# A nanobody against the helical face of an anti-sigma factor antagonist

The starting design was a nanobody seated on a mostly helical, largely hydrophobic patch of an anti-sigma factor antagonist from Dactylosporangium.

Target: MNSDRRSGSGLTITAAAGPGGVVLVASGALDYHSSEHFAAAVNEAFADGAAELVAELSALSYCDSSGVAALVRAHKQAMREGRRFVVRNPDTTLSRVLALTGLDSVLTIEH

Starting binder: DVQLQASGGGSVQAGGSLRLSCVASQNITGMLFPGWYRQVPGSQRERVALILHDFTLYAGSVEGRFTISRDNAKNSIYLQMNNLKPEDSAVYYCRAIPGGAYWGQGTQVTVSS

Structure prediction before any mutation:
């Protein structure tokens, strides 16, 4: 049994029950090193039958281009499976990137 | 900041092809989310194609007909447009991050029946 640790750019995901399904509270960094960890958490929530998955980003300190791609990939997976994916509380920097790319018309974003 | 100049537009018959080019003022190797956008008179600008790290995203109306690519050696982003339709007539713009709010002049594509 190995302890789960992230050196330097770790991502911590805590799953909680929400009204419509699962809330994944993400803290730390969503980047090249952690994007597969995020994808695995999404897969697990949907495999467990969540109709709606919320990625709560208020505690996220960093998100790079790999992180943005991970969010879009989660959205596309939700669409394929007839589920709903919501990005909640992206910070100012991430919000600006989403607006500049037009991804704010693809993703469902809440605050 | 970074300036991107789109070119290669023109008039073409429906069913035809065009290849748009976009040359950046800076090296595009570090540029993120290269994309093509278009604006039809009276409408908001829409995203046509976008490179997202390890995959591409296309507007549904162009999927299967348009292909975005990049060539870092030529500091360029391309849009290959096949099987063009009159509905594809628009001013086309390219963008990437980092990039300013500056869209530039774009390049006009006109598809006639």
């Amino acid at each position: 049994m190995n302890s789960d640790r992230r050196s330097g750019s770790g991502l911590t995901i805590t799953a909680a029950a929400g009204p419509g399904g699962v809330v994944l509270v993400a803290s730390g960094a969503l980047d090249y090193h952690s994007s597969e960890h995020f994808a695995a958490a999404v897969n697990e929530a949907f495999a467990d039958g969540a109709a709606e998955l919320v990625a709560e980003l208020s505690a996220l300190s960093y998100c790079d281009s790999s992180g943005v791609a991970a969010l879009v990939r989660a959205h596309k997976q939700a669409m394929r499976e007839g589920r709903r994916f919501v990005v909640r509380n992206p910070d100012t920097t991430l919000s600006r990137v989403l607006a500049l790319t037009g991804l704010d018309s693809v993703l469902t974003i809440e605050h | 900041d970074v300036q991107l100049q789109a070119s290669g537009g023109g008039s073409v018959q429906a069913g035809g092809s065009l290849r748009l080019s976009c040359v950046a003022s800076q090296n595009i190797t570090g540029m993120l989310f290269p994309g093509w956008y278009r604006q039809v008179p009276g409408s908001q600008r829409e995203r046509v194609a976008l490179i997202l790290h390890d995959f591409t995203l296309y507007a549904g109306s162009v999927e299967g007909r348009f292909t975005i690519s990049r060539d870092n050696a030529k500091n360029s982003i391309y849009l290959q447009m096949n099987n063009l339709k009159p509905e594809d007539s628009a001013v086309y713009y390219c963008r990437a991050i980092p990039g300013g709010a500056y869209w530039g002049q774009g390049t006009q594509v006109t598809v006639s029946s």

All structures and binding effects here were computed, so treat them as educated guesses, not measurements. Numbering runs sequentially along each chain, without an antibody scheme.

The binder's CDR1 placed F33 among target S65, V68, V97 and T101. CDR2 lay across target A69, V72 and L103, with binder D54 forming a salt bridge to target R73. Framework Y37 hydrogen-bonded to the target backbone at T101.

## The aromatic contacts and their neighbours

The first mutant, F55G, removed a CDR2 ring that rested on target A69, V72 and R73. With F55G, the binder was expected to bind far less tightly. No reliable pose emerged, perhaps because glycine offered no side chain to cover V72 and loosened the loop.

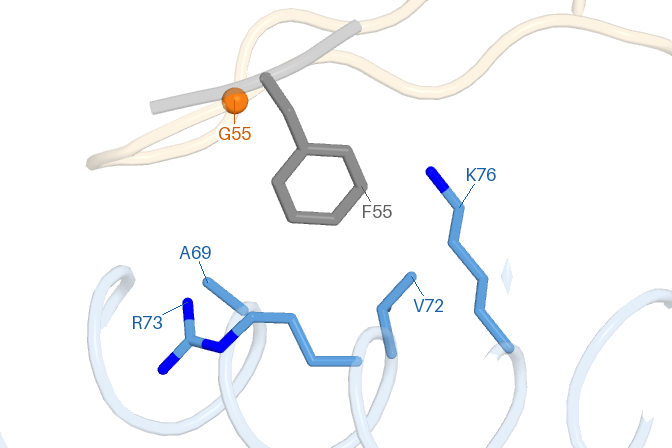
F55G beside target A69, V72 and R73, with the old side chain gray, the new one orange and target residues blue. Each close-up shows one of several predicted models, with close polar atoms joined by dashes; some don't hold up in repeat predictions, and the text doesn't count them.

F33L+L50Y changed the ring lying between target V68 and V97, plus a CDR2 leucine against target T101 and L103. This variant lost much of its predicted affinity and could not be placed confidently. Leucine may have underfilled one site, or tyrosine crowded the other.

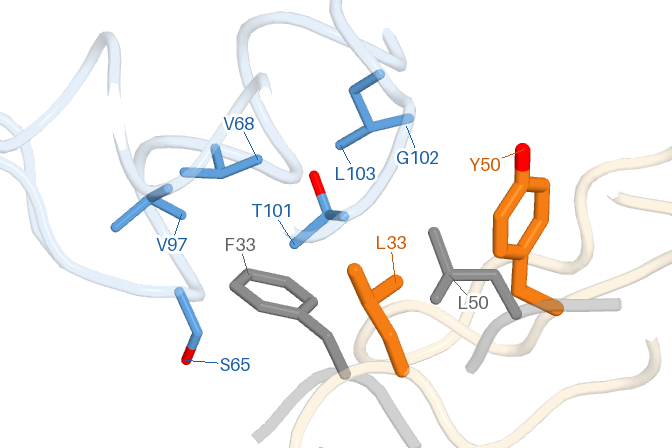
F33L+L50Y with target V68, V97, T101 and L103.

F33R+R95N replaced the same ring and a CDR3 arginine that grazed target L100. The change seemed to hurt modelled binding badly, leaving no convincing complex. Burying a charge among valines was a plausible cause, though R95N may have contributed.

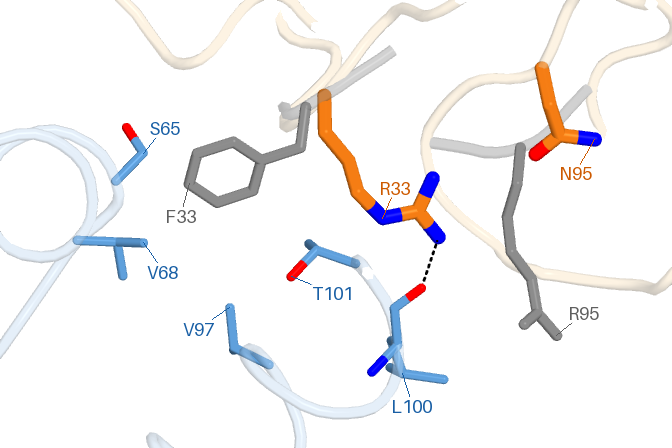
F33R+R95N near target V68, V97 and L100.

F33K altered only that ring. For this mutant, predicted binding deteriorated sharply. The pose became uncertain, suggesting that this mostly nonpolar site could not compensate for stripping water from a lysine.

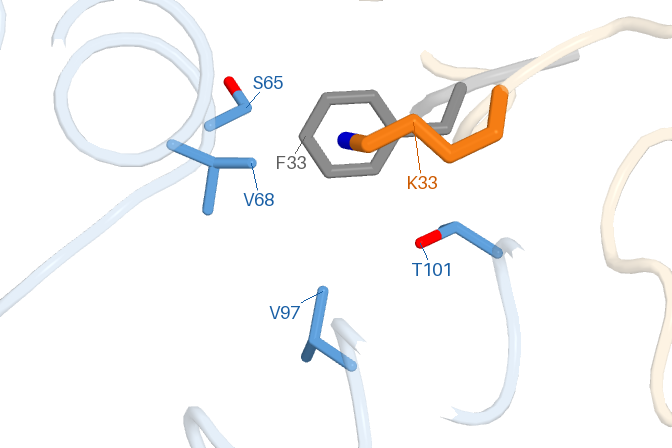
F33K among target S65, V68, V97 and T101.

L52F+I97F enlarged two binder residues: L52, against target V72, and I97, against target V97 and L100. In the prediction, this variant bound much less strongly than the parent sequence. No dependable arrangement was found; either ring might have been too bulky.

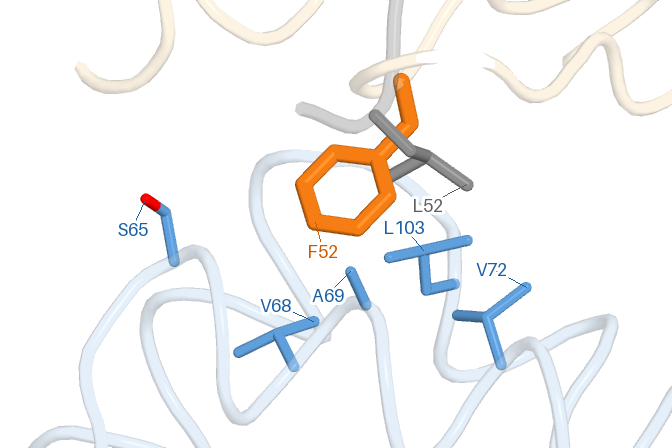
L52F beside target V68, A69 and V72.

F33A+P98N cut the central ring down to a methyl group and replaced a CDR3 proline that had no consistent target contact. The binder was expected to bind far less tightly, and its placement was unresolved. An emptied hydrophobic site could explain this, as could a floppier CDR3. The starting design remained the parent sequence.

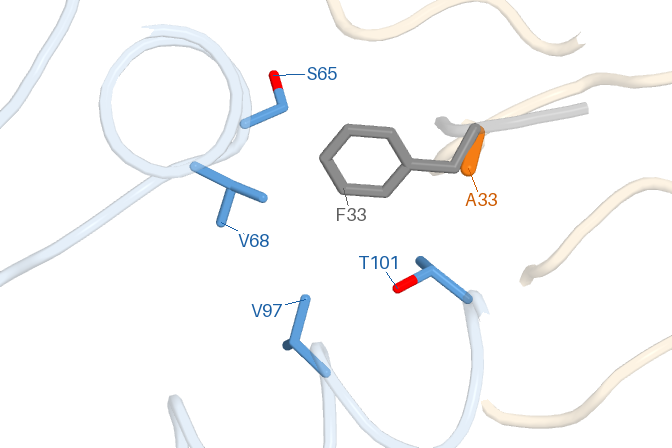
F33A facing target S65, V68, V97 and T101.

## The edges of the patch

L32M+R95M changed binder L32, which leaned on target S65, and binder R95, which brushed target L100. This variant gained predicted affinity and became the parent sequence. M32 still met target S65, while M95 lightly touched target L100 and T101. Such similar contacts explained little, although removing a charge beside a target leucine may have helped.

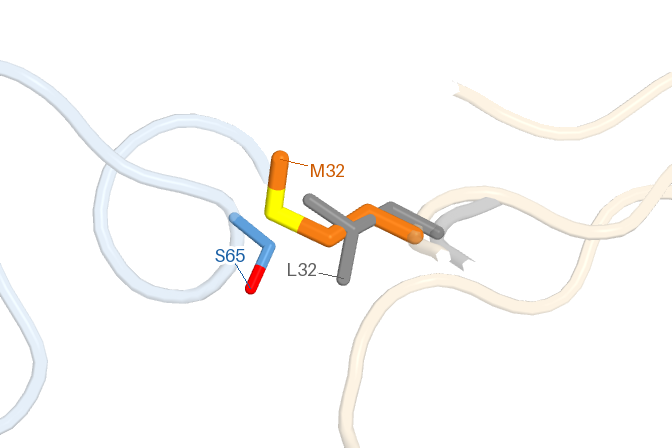
L32M next to target S65.

F55L+L57F moved an aromatic ring along CDR2. Binder F55 had covered target A69, V72 and R73, whereas L57 only skimmed target V72, K76, L103 and V106. The change seemed to help computed binding, and both replacements were carried forward.

L55 kept only target V72, but F57 settled against target V72, L103 and V106. Binder L52 shifted from target V72 to S65, binder M32 reached target D64, and Y37 gained a hydrogen bond to the target's L100 backbone. Better coverage of the nonpolar surface by F57 was a likely benefit, but neither replacement was tested alone.

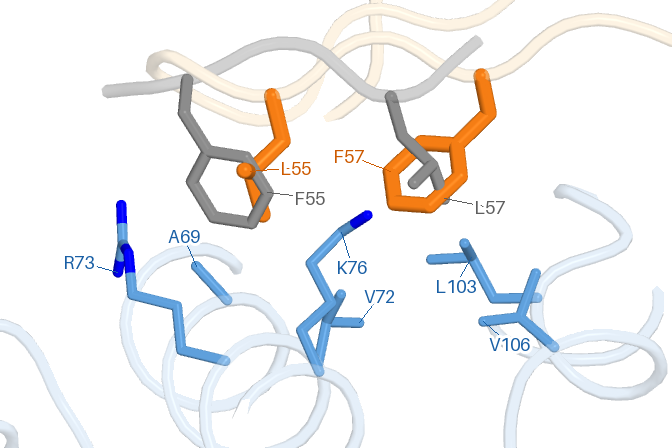
F55L+L57F over target V72, R73, L103 and V106.

## The hydrophobic centre

F33L+L52W shrank the central ring and enlarged binder L52, which now lay on target S65, V68 and A69. Predicted binding deteriorated greatly. W52 spread onto target T101 and L103 and hydrogen-bonded to the S65 backbone, but L33 retained only target T101. Binder R47 and H53 also lost hydrogen bonds to the target backbone. Extra bulk nearby apparently could not substitute for the ring at 33.

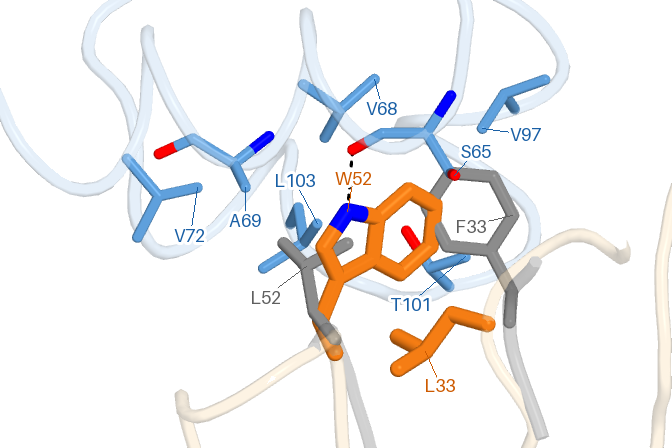
F33L+L52W with target S65, V68, T101 and L103.

L50V+F57W altered the binder's leucine on target T101 and L103 and its ring on target V72, L103 and V106. This mutant was modelled as binding much less strongly than the parent sequence. V50 hardly reached target T101; W57 hydrogen-bonded to that residue's backbone but gave up V72 and V106. The new bond probably did not repay the lost packing.

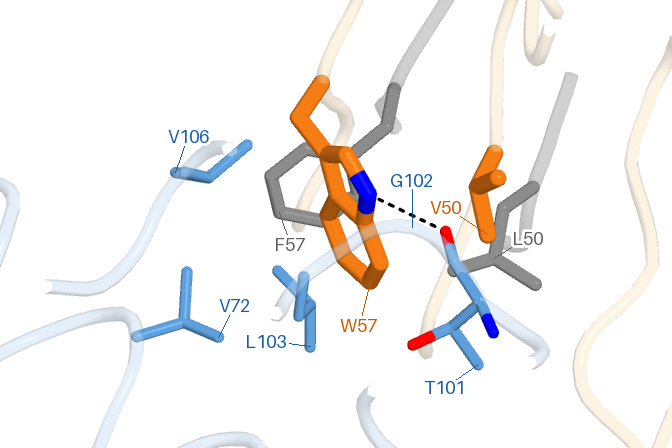
L50V+F57W against target V72, T101, L103 and V106.

M32L+L52V restored leucine where methionine had touched target D64 and S65, and shortened the residue on target S65, V68 and A69. The binder was expected to hold on far less tightly. L32 only grazed target S65, V52 no longer reached it, and binder H53 lost hydrogen bonds to target S65 and S66. Shorter side chains may have loosened the grip on this end of the helix.

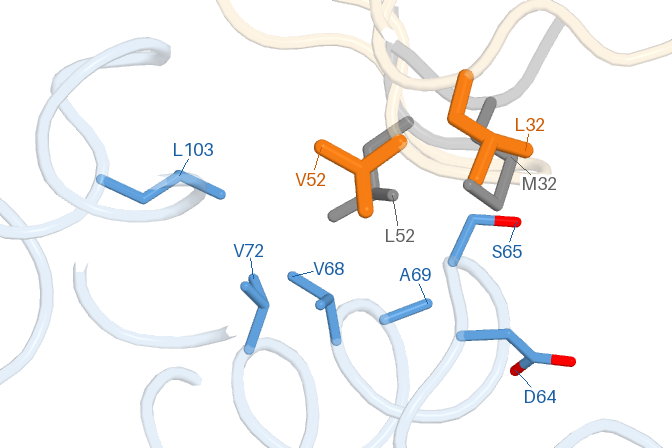
M32L+L52V near target D64, S65, V68 and A69.

F33A+L52P removed the ring spanning target V68 and V97 and put proline in place of the leucine beside target S65. The variant suffered a large loss of predicted affinity. P52 still met target V68 and A69, but A33 made only a glancing contact with target T101. Binder M32 moved from target S65 to V97, apparently without making up for the missing ring.

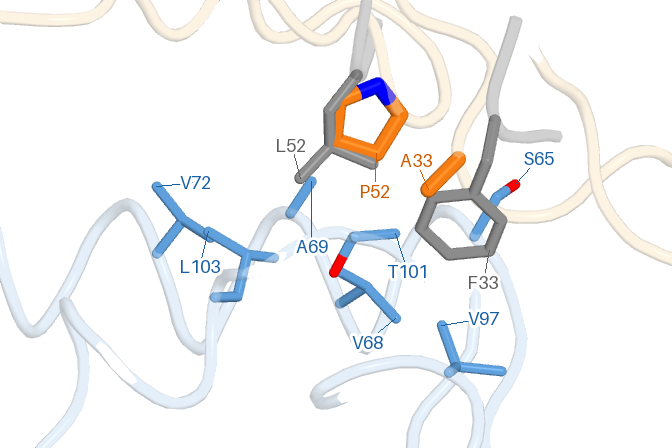
F33A+L52P among target S65, V68, A69 and V97.

F33I+L52R put a branched side chain and a positive charge into those same two sites. The change seemed to hurt predicted binding severely, and no trustworthy pose resulted. Arginine probably suited target V68 and A69 poorly, while isoleucine lacked the ring's reach.

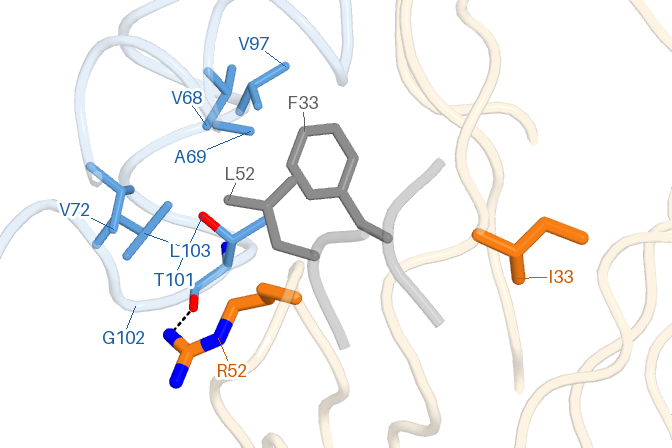
F33I+L52R beside target V68, A69, V97 and T101.

F33Y added a hydroxyl to the ring contacting target S65, V68, V97 and T101. Predicted binding improved, and this mutant became the parent sequence. Y33 kept the same partners, while binder M32 left target D64, and binder I97 and W103 left target L100. These contacts did not explain the gain. Tyrosine may have preserved the packing while better suiting the polar serine and threonine, but no new hydrogen bond appeared.

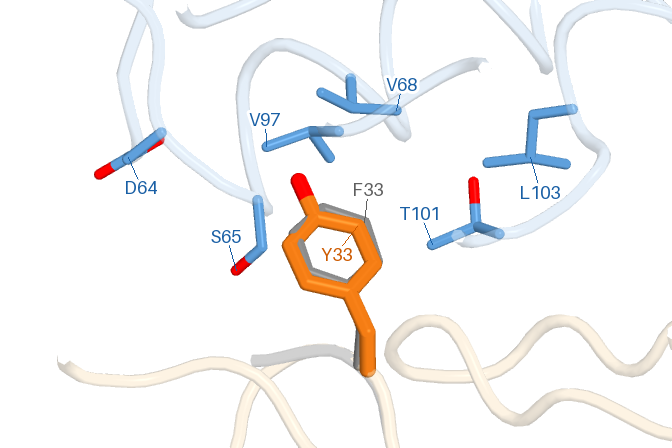
F33Y among target S65, V68, V97 and T101.

## The polar side of CDR2

L55E+I97V replaced the binder's leucine on target V72 and an isoleucine that no longer had a steady contact. This variant was predicted to bind far more weakly than the parent sequence. E55 formed a salt bridge with target R73 but left V72, and the new valine just brushed target L100. Binder Y37 also lost its bond to the target backbone. An exposed charge pair was probably poor compensation, especially with binder D54 already serving that arginine.

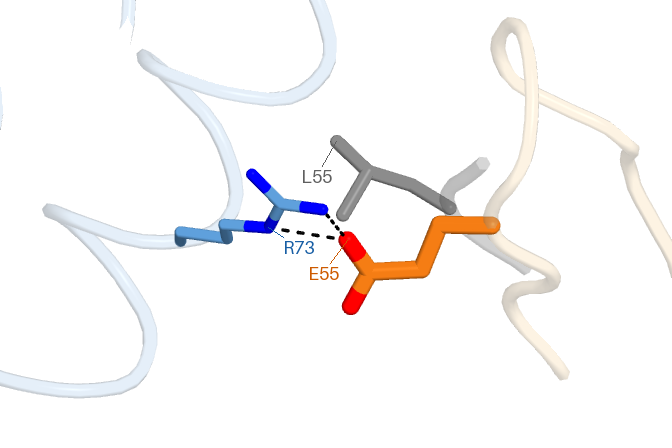
L55E by target R73, with the old binder laid onto the new pose.

L52F+H53E changed the leucine on target S65, V68 and A69 and a histidine hydrogen-bonded to target S65 and S66. With this pair, the binder was expected to bind much less tightly. E53 still bonded to both serines and F52 traded target S65 for L103, so the contacts gave no clear reason. Crowding by the ring or an acid near target D64 might have been responsible.

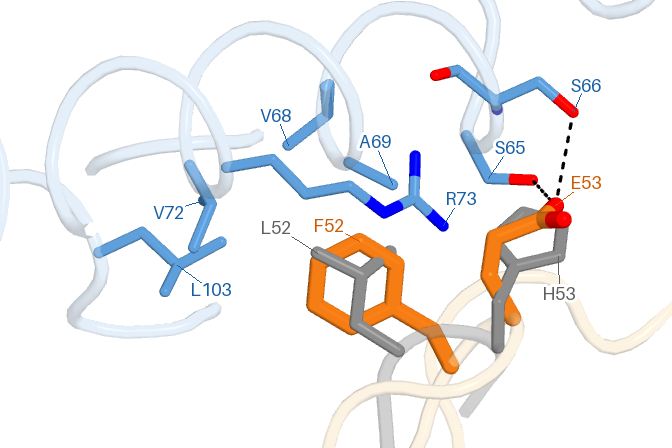
L52F+H53E with target S65, S66, V68, A69 and L103.

## What the target wanted

The best design carried L32M+F33Y+F55L+L57F+R95M. It had a confidently modelled interface and was predicted to bind far better than the start.

Final binder: DVQLQASGGGSVQAGGSLRLSCVASQNITGMMYPGWYRQVPGSQRERVALILHDLTFYAGSVEGRFTISRDNAKNSIYLQMNNLKPEDSAVYYCMAIPGGAYWGQGTQVTVSS

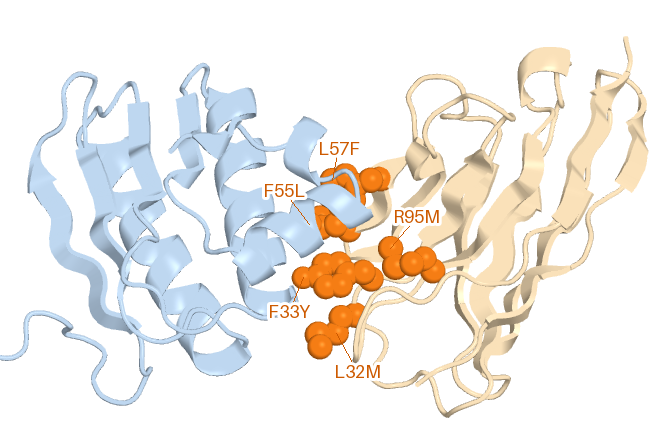
The final complex, with the target pale blue, the binder pale orange and the changed side chains as orange spheres.

The predictions favored an aromatic ring at binder position 33, preferably tyrosine, against target V68, V97 and T101. Around it they favored leucines at 50 and 52, the L55 and F57 pair over target V72, L103 and V106, and methionines together at 32 and 95. Polar binder residues framed this core: Y37 and R47 bonded to the target backbone at L100 and T101, H53 to target S65 and S66, and D54 to target R73.

They disfavored lysine at 33 and glycine at 55. Every paired mutant that removed the ring at 33 or replaced L50 or L52 also fared badly, as did those that gained a hydrogen bond or salt bridge while giving up hydrophobic packing.